The target is an HMA domain-containing protein from Cyanobacteriota.

Target sequence: MTLQLTVPKLACSACANTITKAIQSIESTAKVQADPKTKLVSIETQAPETKIKEVIAAIGYPSV

Starting nanobody, numbered sequentially along the chain: EVQLVESGGGLVQPGRSLTLSCAASGFISSSDAMGWYRQAPGKQRELVAAIRDGTIYYADSVKGRFTISRDNAKNSIYLQMNSLRPEDTALYYCAAYVIDDDAINRYWGQGTQVTVSS

The predicted pose of the binder on its target:
Amino acid sequence: MTLQLTVPKLACSACANTITKAIQSIESTAKVQADPKTKLVSIETQAPETKIKEVIAAIGYPSV
Amino acid sequence: EVQLVESGGGLVQPGRSLTLSCAASGFISSSDAMGWYRQAPGKQRELVAAIRDGTIYYADSVKGRFTISRDNAKNSIYLQMNSLRPEDTALYYCAAYVIDDDAINRYWGQGTQVTVSS
């Protein structure tokens, strides 16, 4: 399943890397593309969308 | 390793207030995240509030009623719960996210029970 989230605080590659690590802490095999220019995070995952949104919100990157 | 100890839970009537505390032991810096989750019987654990470097998140169900705060000197976070409702009844867990170059490690406390009932 592919999720697409808008993350307004995604501003740089360091932010993108942190978001990726957070998602992979739930599912290590998740494929994550986080683009600071568009603020879009695309996730190929088997984890529920609510859990993905929760983990990135918890580390300071809430989605809209 | 990080250990988290929650306190402050109890049985209260609807409309009352409680303050939860969570003390962390081990190494946690101000740039690591901490937060509160809750799990009601028969439901999945859900994020309630989180704080990292002054950025704060609240779940919609608690906005305006709950306040998270952090005391870095005491390595602690707090959850002020006002206007409590029966649906807030849950086991409340403290969580920490230790963020390093390679990974994010997540730690959980044992939980403290909050029961809101007349």

All structures and changes in binding described here are computer predictions, not laboratory measurements.

## Step 1: D101Q

The binder's D101, in CDR3, hydrogen bonds through its backbone to the target's K21. With glutamine in its place, the modelled interaction is essentially unchanged, and the starting design stays. Q101 makes the same bond, which probably explains the tolerance: a backbone contact need not depend on the side chain.

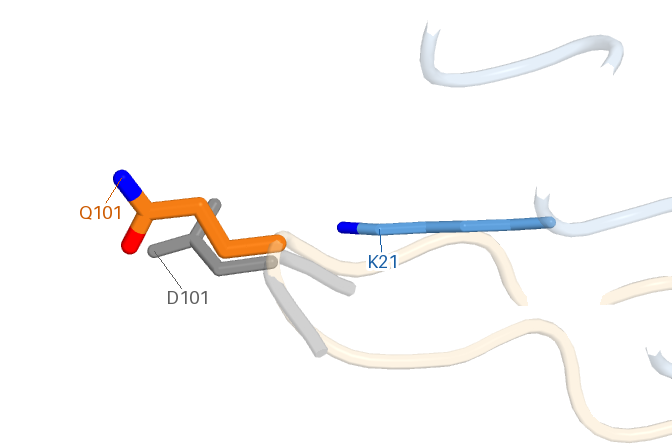
D101Q beside the target's K21, with the old side chain in gray, the new one in orange and the target in blue. Only one of the repeated predictions is pictured each time, with dashes for its possible hydrogen bonds; the discussion ignores those that don't recur across predictions.

## Step 2: A33H

Histidine replaces A33, a CDR1 residue that rests against the target's I59. The modelled interaction gets much weaker, so alanine stays. The variant cannot be placed reliably on the target, and a likely reason is that a space suited to a methyl group cannot hold an imidazole ring.

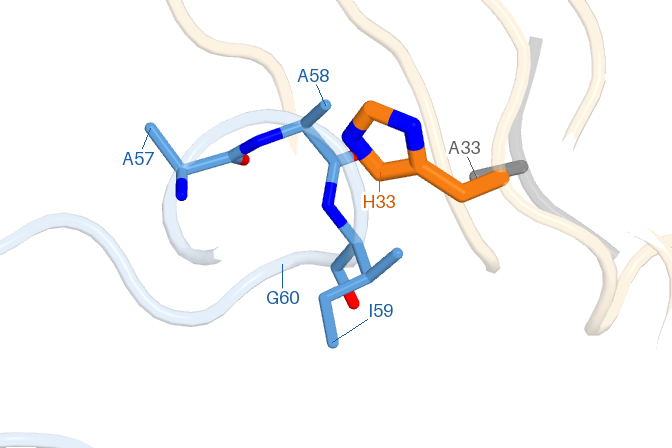
A33H laid onto the earlier design's pose, with target residues A57, A58, I59 and G60.

## Step 3: T55H

In CDR2, T55 hydrogen bonds to the target's K9 and lies against its G60. Mutating it to histidine makes little difference to the modelled interaction, and the mutation is not kept. H55 only grazes K9, which suggests that the threonine's contacts contribute little.

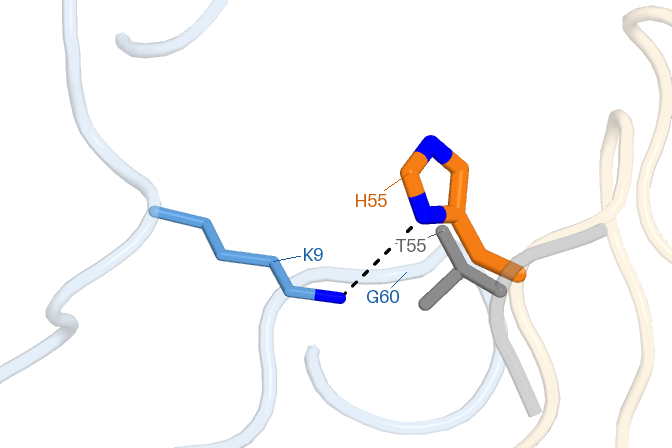
T55H with the target's K9 and G60.

## Step 4: Y57G

The binder's Y57, also in CDR2, leans on the target's A57, and glycine removes its side chain entirely. The result is a far weaker modelled interaction, so tyrosine is retained. No dependable bound arrangement emerges. Losing the ring probably uncovers a nonpolar patch, and glycine may also loosen the backbone.

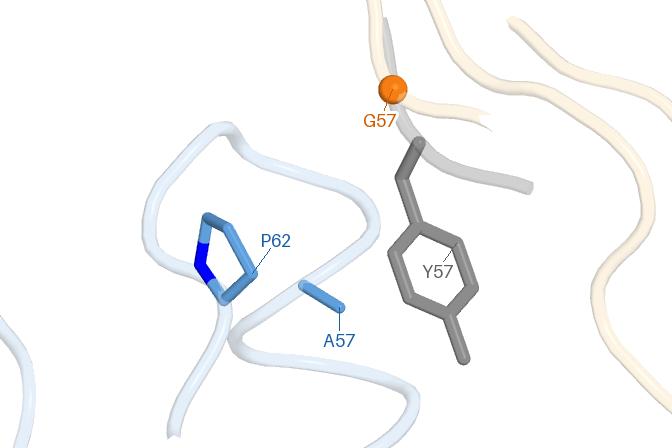
Y57G with the target's A57 and P62.

## Step 5: I104T

I104 in CDR3 touches the target's K21, A22 and I59, all in helices. Threonine here makes the modelled interaction weaker and is dropped. T104 loses those contacts and only brushes the target's S25, although the binder's L47 gains a contact with the target's A57. A hydroxyl is probably a poor match for this largely nonpolar spot.

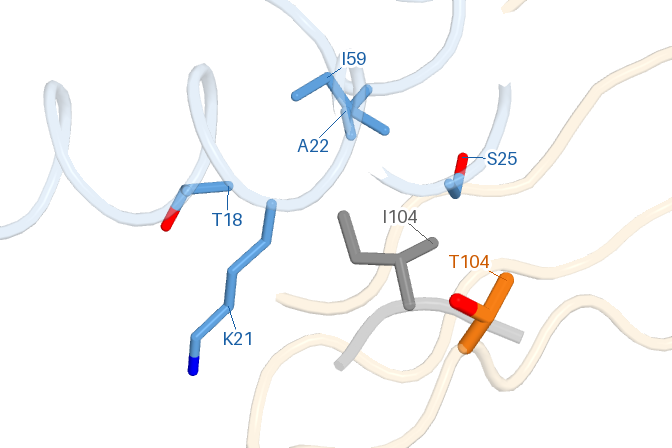
I104T among target residues T18, K21, A22, S25 and I59.

## Step 6: R52I

R52 in CDR2 lies against the target's I59 and hydrogen bonds to its backbone. When it becomes isoleucine, the modelled interaction weakens sharply, and arginine stays. The variant has no reliable placement. Isoleucine offers nonpolar surface, but it lacks arginine's reach and hydrogen bond donors, which may be what this position needs.

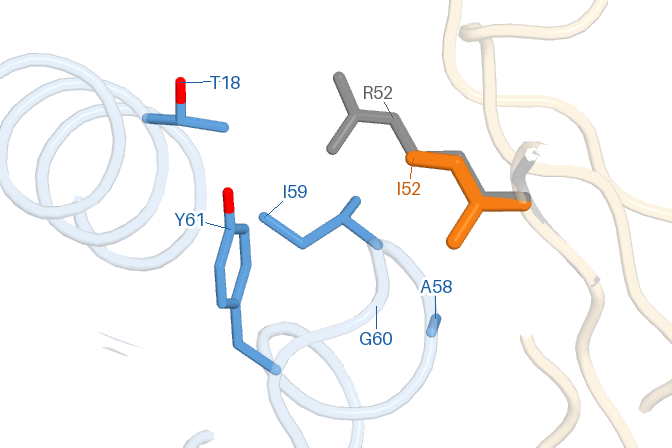
R52I laid onto the earlier design's pose, near target residues T18, A58, I59, G60 and Y61.

## Step 7: I104V

Valine shortens the binder's I104, which touches the target's K21, A22 and I59, by one carbon. The modelled interaction gets stronger, and this becomes the best design so far.

V104 still meets K21 and A22, and trades I59 for the target's S25. The backbone bonds from the binder's D100 and D101 to K21 disappear, so the contacts alone do not explain the gain. Valine and threonine are nearly the same shape, however, and their opposite outcomes suggest that nonpolar character matters here.

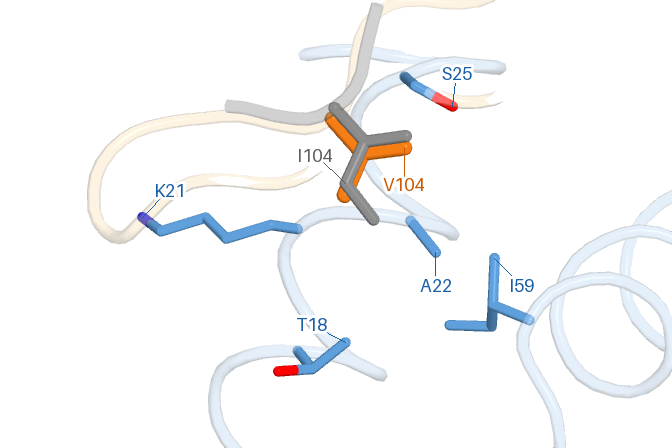
I104V among target residues T18, K21, A22, S25 and I59.

## Step 8: A103D

A103 in CDR3 makes only glancing contact with the target's K21, and aspartate puts a negative charge near that lysine. The modelled interaction holds about level, and the mutation is set aside. D103 remains at the fringe of K21 with no salt bridge. Opposite charges that are merely nearby may gain little when water can surround both.

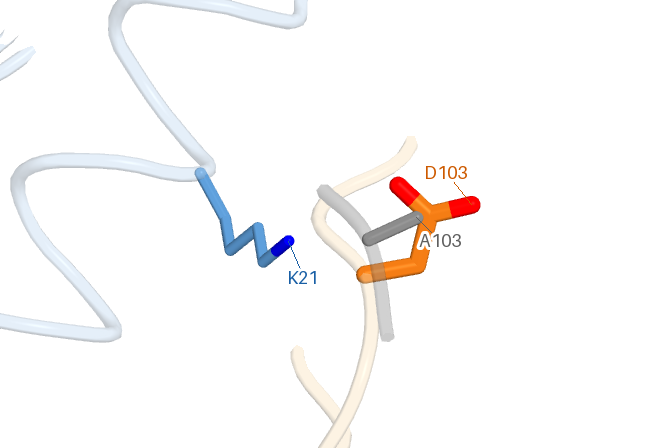
A103D beside the target's K21.

## Step 9: R52E

Glutamate reverses the charge of the binder's R52, which contacts the target's I59 and bonds to its backbone. A much weaker modelled interaction follows, and the mutation is discarded. The prediction settles on no trustworthy complex. Arginine presumably donates its hydrogen bond to a carbonyl oxygen, something a charged carboxylate cannot do.

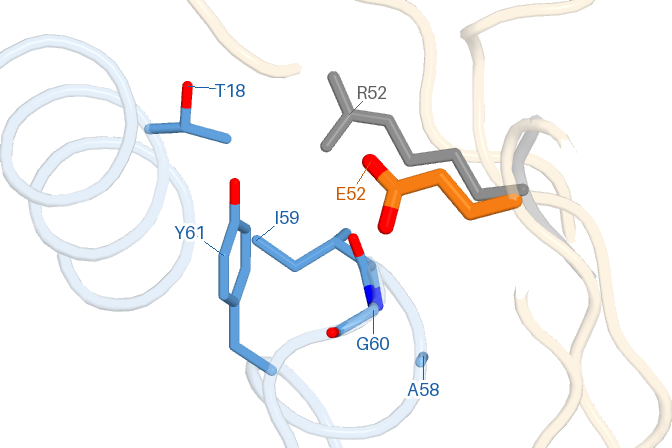
R52E laid onto the earlier design's pose, near target residues T18, A58, I59, G60 and Y61.

## Step 10: R52Y

The same arginine, with its bond to the backbone of the target's I59, now becomes tyrosine. The modelled interaction gets far weaker, so R52 remains.

Y52 sits against the target's I59 and G60 but makes no hydrogen bond. Elsewhere, the binder's I99 reaches the target's T18, and its D100 and D101 regain their backbone bonds to the target's K21. These additions do not compensate. Taken with isoleucine and glutamate, tyrosine points to arginine's bond to I59 as a likely anchor.

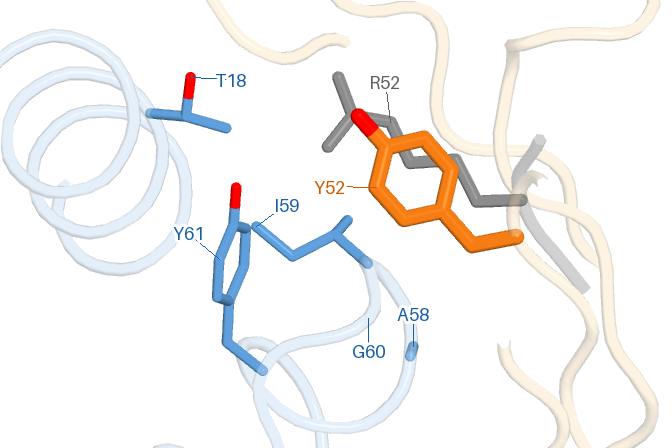
R52Y with target residues T18, A58, I59, G60 and Y61.

## Step 11: D101Y

In the best design so far, the backbone of the binder's D101 bonds to the target's N17. Tyrosine at this position strengthens the modelled interaction and is carried forward with I104V. Y101 keeps the backbone bond and also rests against N17. The gain plausibly comes from the broad ring adding contact surface without disturbing that bond.

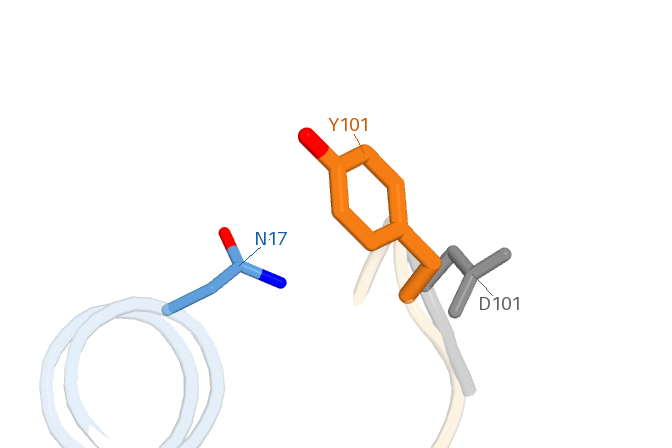
D101Y beside the target's N17.

## Step 12: S31D

S31 in CDR1 has no lasting contact with the target. Changing it to aspartate leaves the modelled interaction much as it was, and serine stays. D31 does not engage the target either, so the position probably lies too far away for the added charge to matter.

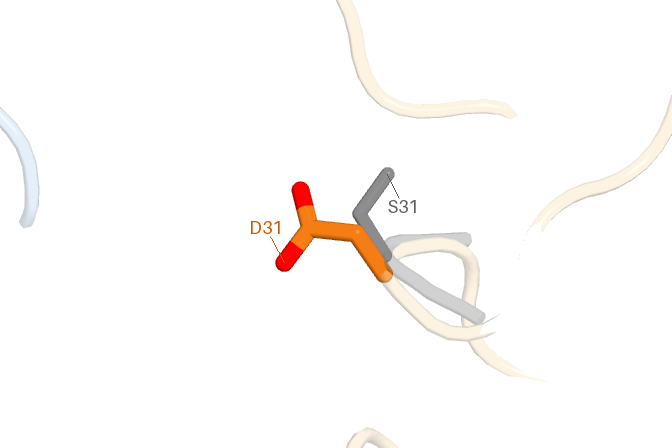
S31D, with no target residue close enough to be drawn.

## Step 13: Y97F

Y97 in CDR3 sits against the target's V55, A58 and I59, and phenylalanine removes only its hydroxyl. The modelled interaction becomes stronger, and Y97F joins the best design so far.

F97 touches the same residues, while the binder's R106 gains hydrogen bonds to the side chain and backbone of the target's S25. A plain aromatic ring probably suits this nonpolar helix face better, since burying a hydroxyl without a partner is costly. This step alone cannot separate that effect from the new bonds.

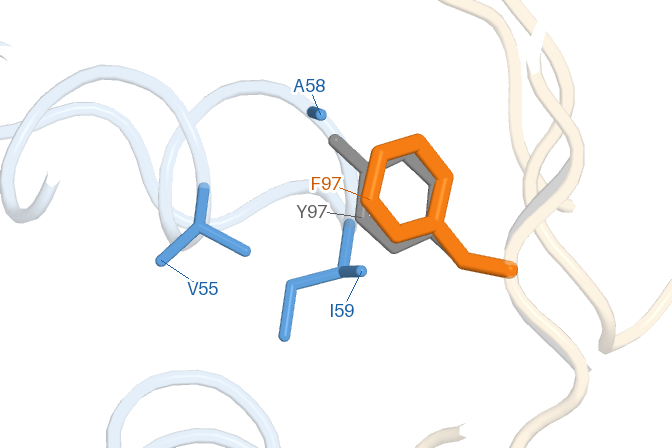
Y97F against the target's V55, A58 and I59.

## Step 14: R106S

R106 in CDR3 now hydrogen bonds to the target's S25 and lies along S25 and I26. With serine there instead, the modelled interaction scarcely moves, and the mutation is not adopted. S106 has no persistent target contact. The arginine's bonds therefore seem dispensable, which favors the ring itself as the source of the gain from Y97F.

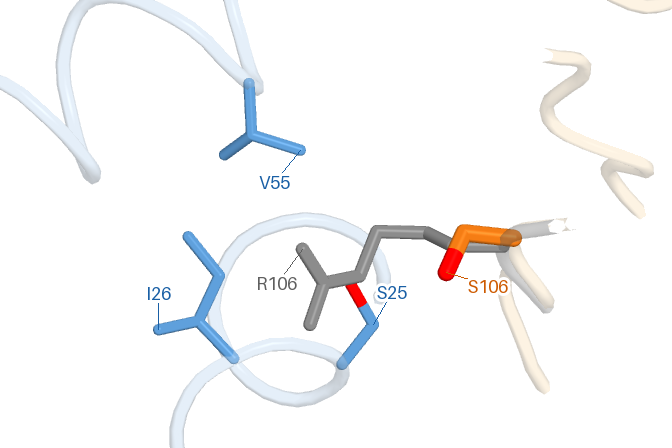
R106S with the target's S25, I26 and V55.

## Step 15: F97D

Aspartate replaces the binder's F97, the ring that covers the target's V55, A58 and I59. This greatly weakens the modelled interaction, and phenylalanine is kept. No bound position can be assigned with confidence. The mutation probably costs twice, removing a large nonpolar contact and setting a charge against a hydrophobic surface.

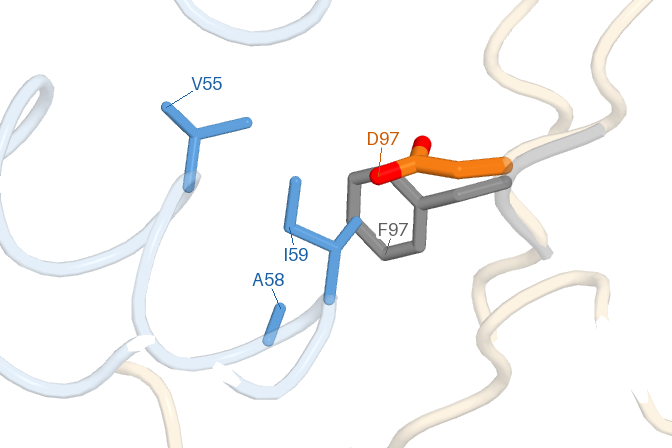
F97D laid onto the earlier design's pose, with the target's V55, A58 and I59.

## Step 16: R106V

The binder's R106, which bonds to the target's S25 and touches its I26, is changed to valine. There is no appreciable change in the modelled interaction, so arginine stays. V106 only skims S25. With both a small polar and a small nonpolar residue tolerated, this position appears to carry little of the interface.

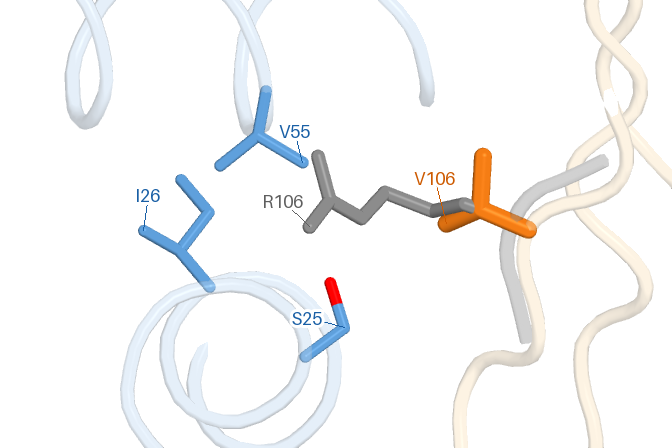
R106V with the target's S25, I26 and V55.

## Step 17: V104P

Proline takes the place of the binder's V104, which at this stage touches the target's K21 and A22. The modelled interaction is much weaker, and valine is retained.

P104 keeps only K21, and the effects spread along CDR3. The binder's F97 leaves the target's A58 and picks up A22 and S25, while Y101 loses its bond to the target's N17 and R106 its bond to the S25 backbone. Proline restricts backbone geometry, so it likely reshapes the loop.

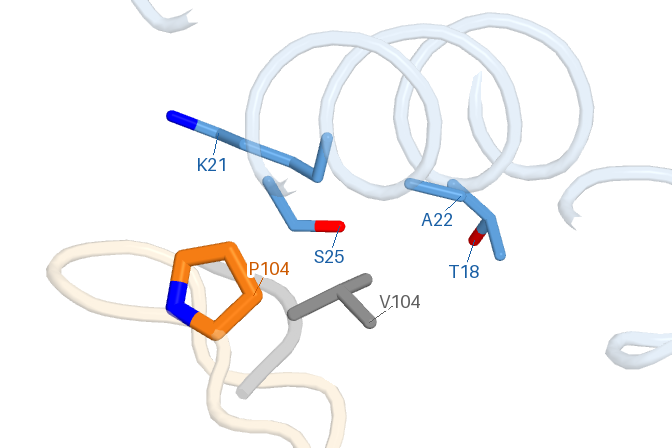
V104P among target residues T18, K21, A22 and S25.

## Step 18: Y57K

The binder's Y57, now lying against both A57 and P62 of the target, is mutated to lysine. The modelled interaction gets far weaker, so tyrosine stays. As with glycine, the binder finds no convincing placement. A long, flexible, charged side chain does not stand in for the ring, which suggests that this patch needs a broad, mostly nonpolar surface.

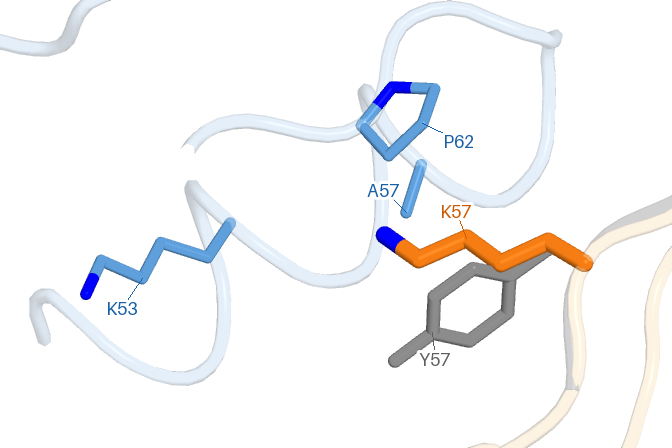
Y57K laid onto the earlier design's pose, with the target's K53, A57 and P62.

## Step 19: V104Q

Glutamine replaces the binder's V104 next to the target's K21 and A22. The modelled interaction weakens greatly, and the mutation is dropped. The complex is too uncertain for new contacts to be read. Glutamine is longer and more polar than valine, so the result fits a preference for a compact hydrophobic residue.

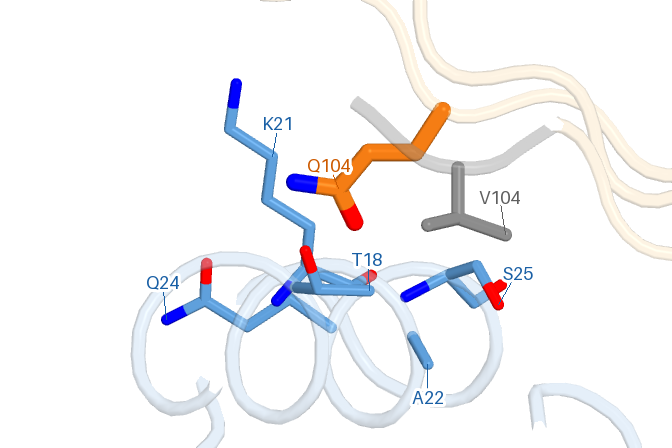
V104Q among target residues T18, K21, A22, Q24 and S25.

## The resulting design

The best design overall is Y97F/D101Y/I104V, with every mutation in CDR3. Its modelled interaction is much stronger than that of the starting nanobody, and its interface is predicted with confidence.

Final sequence: EVQLVESGGGLVQPGRSLTLSCAASGFISSSDAMGWYRQAPGKQRELVAAIRDGTIYYADSVKGRFTISRDNAKNSIYLQMNSLRPEDTALYYCAAFVIDYDAVNRYWGQGTQVTVSS

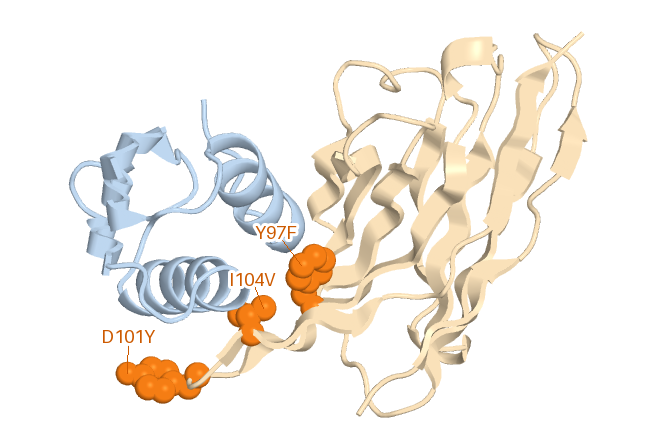
The whole final complex, with the target in pale blue, the binder in pale orange and the side chains of Y97F/D101Y/I104V as orange spheres.

## What this target wants from a binder

The predictions favor a binder that covers the nonpolar helix face formed by the target's V55, A58 and I59. Phenylalanine is the best residue tried at binder position 97. Around it, they favor arginine at 52 to bond to the backbone of the target's I59, tyrosine at 57 to cover the target's A57 and P62, and a small residue such as alanine at 33. The binder's L47, A50 and I99 also touch this helix, but their preferences are untested.

On the target helix that bears N17, K21 and A22, the predictions favor a compact nonpolar side chain at binder position 104, with valine ahead of isoleucine, and tyrosine at 101. Binder positions 31, 55, 103 and 106 are indifferent to the mutations tried, even where hydrogen bonds are lost.

The changes to avoid in the binder, on these predictions, are replacing R52, removing the ring at 57, adding bulk at 33, placing a negative charge at 97, and putting a polar residue or proline at 104.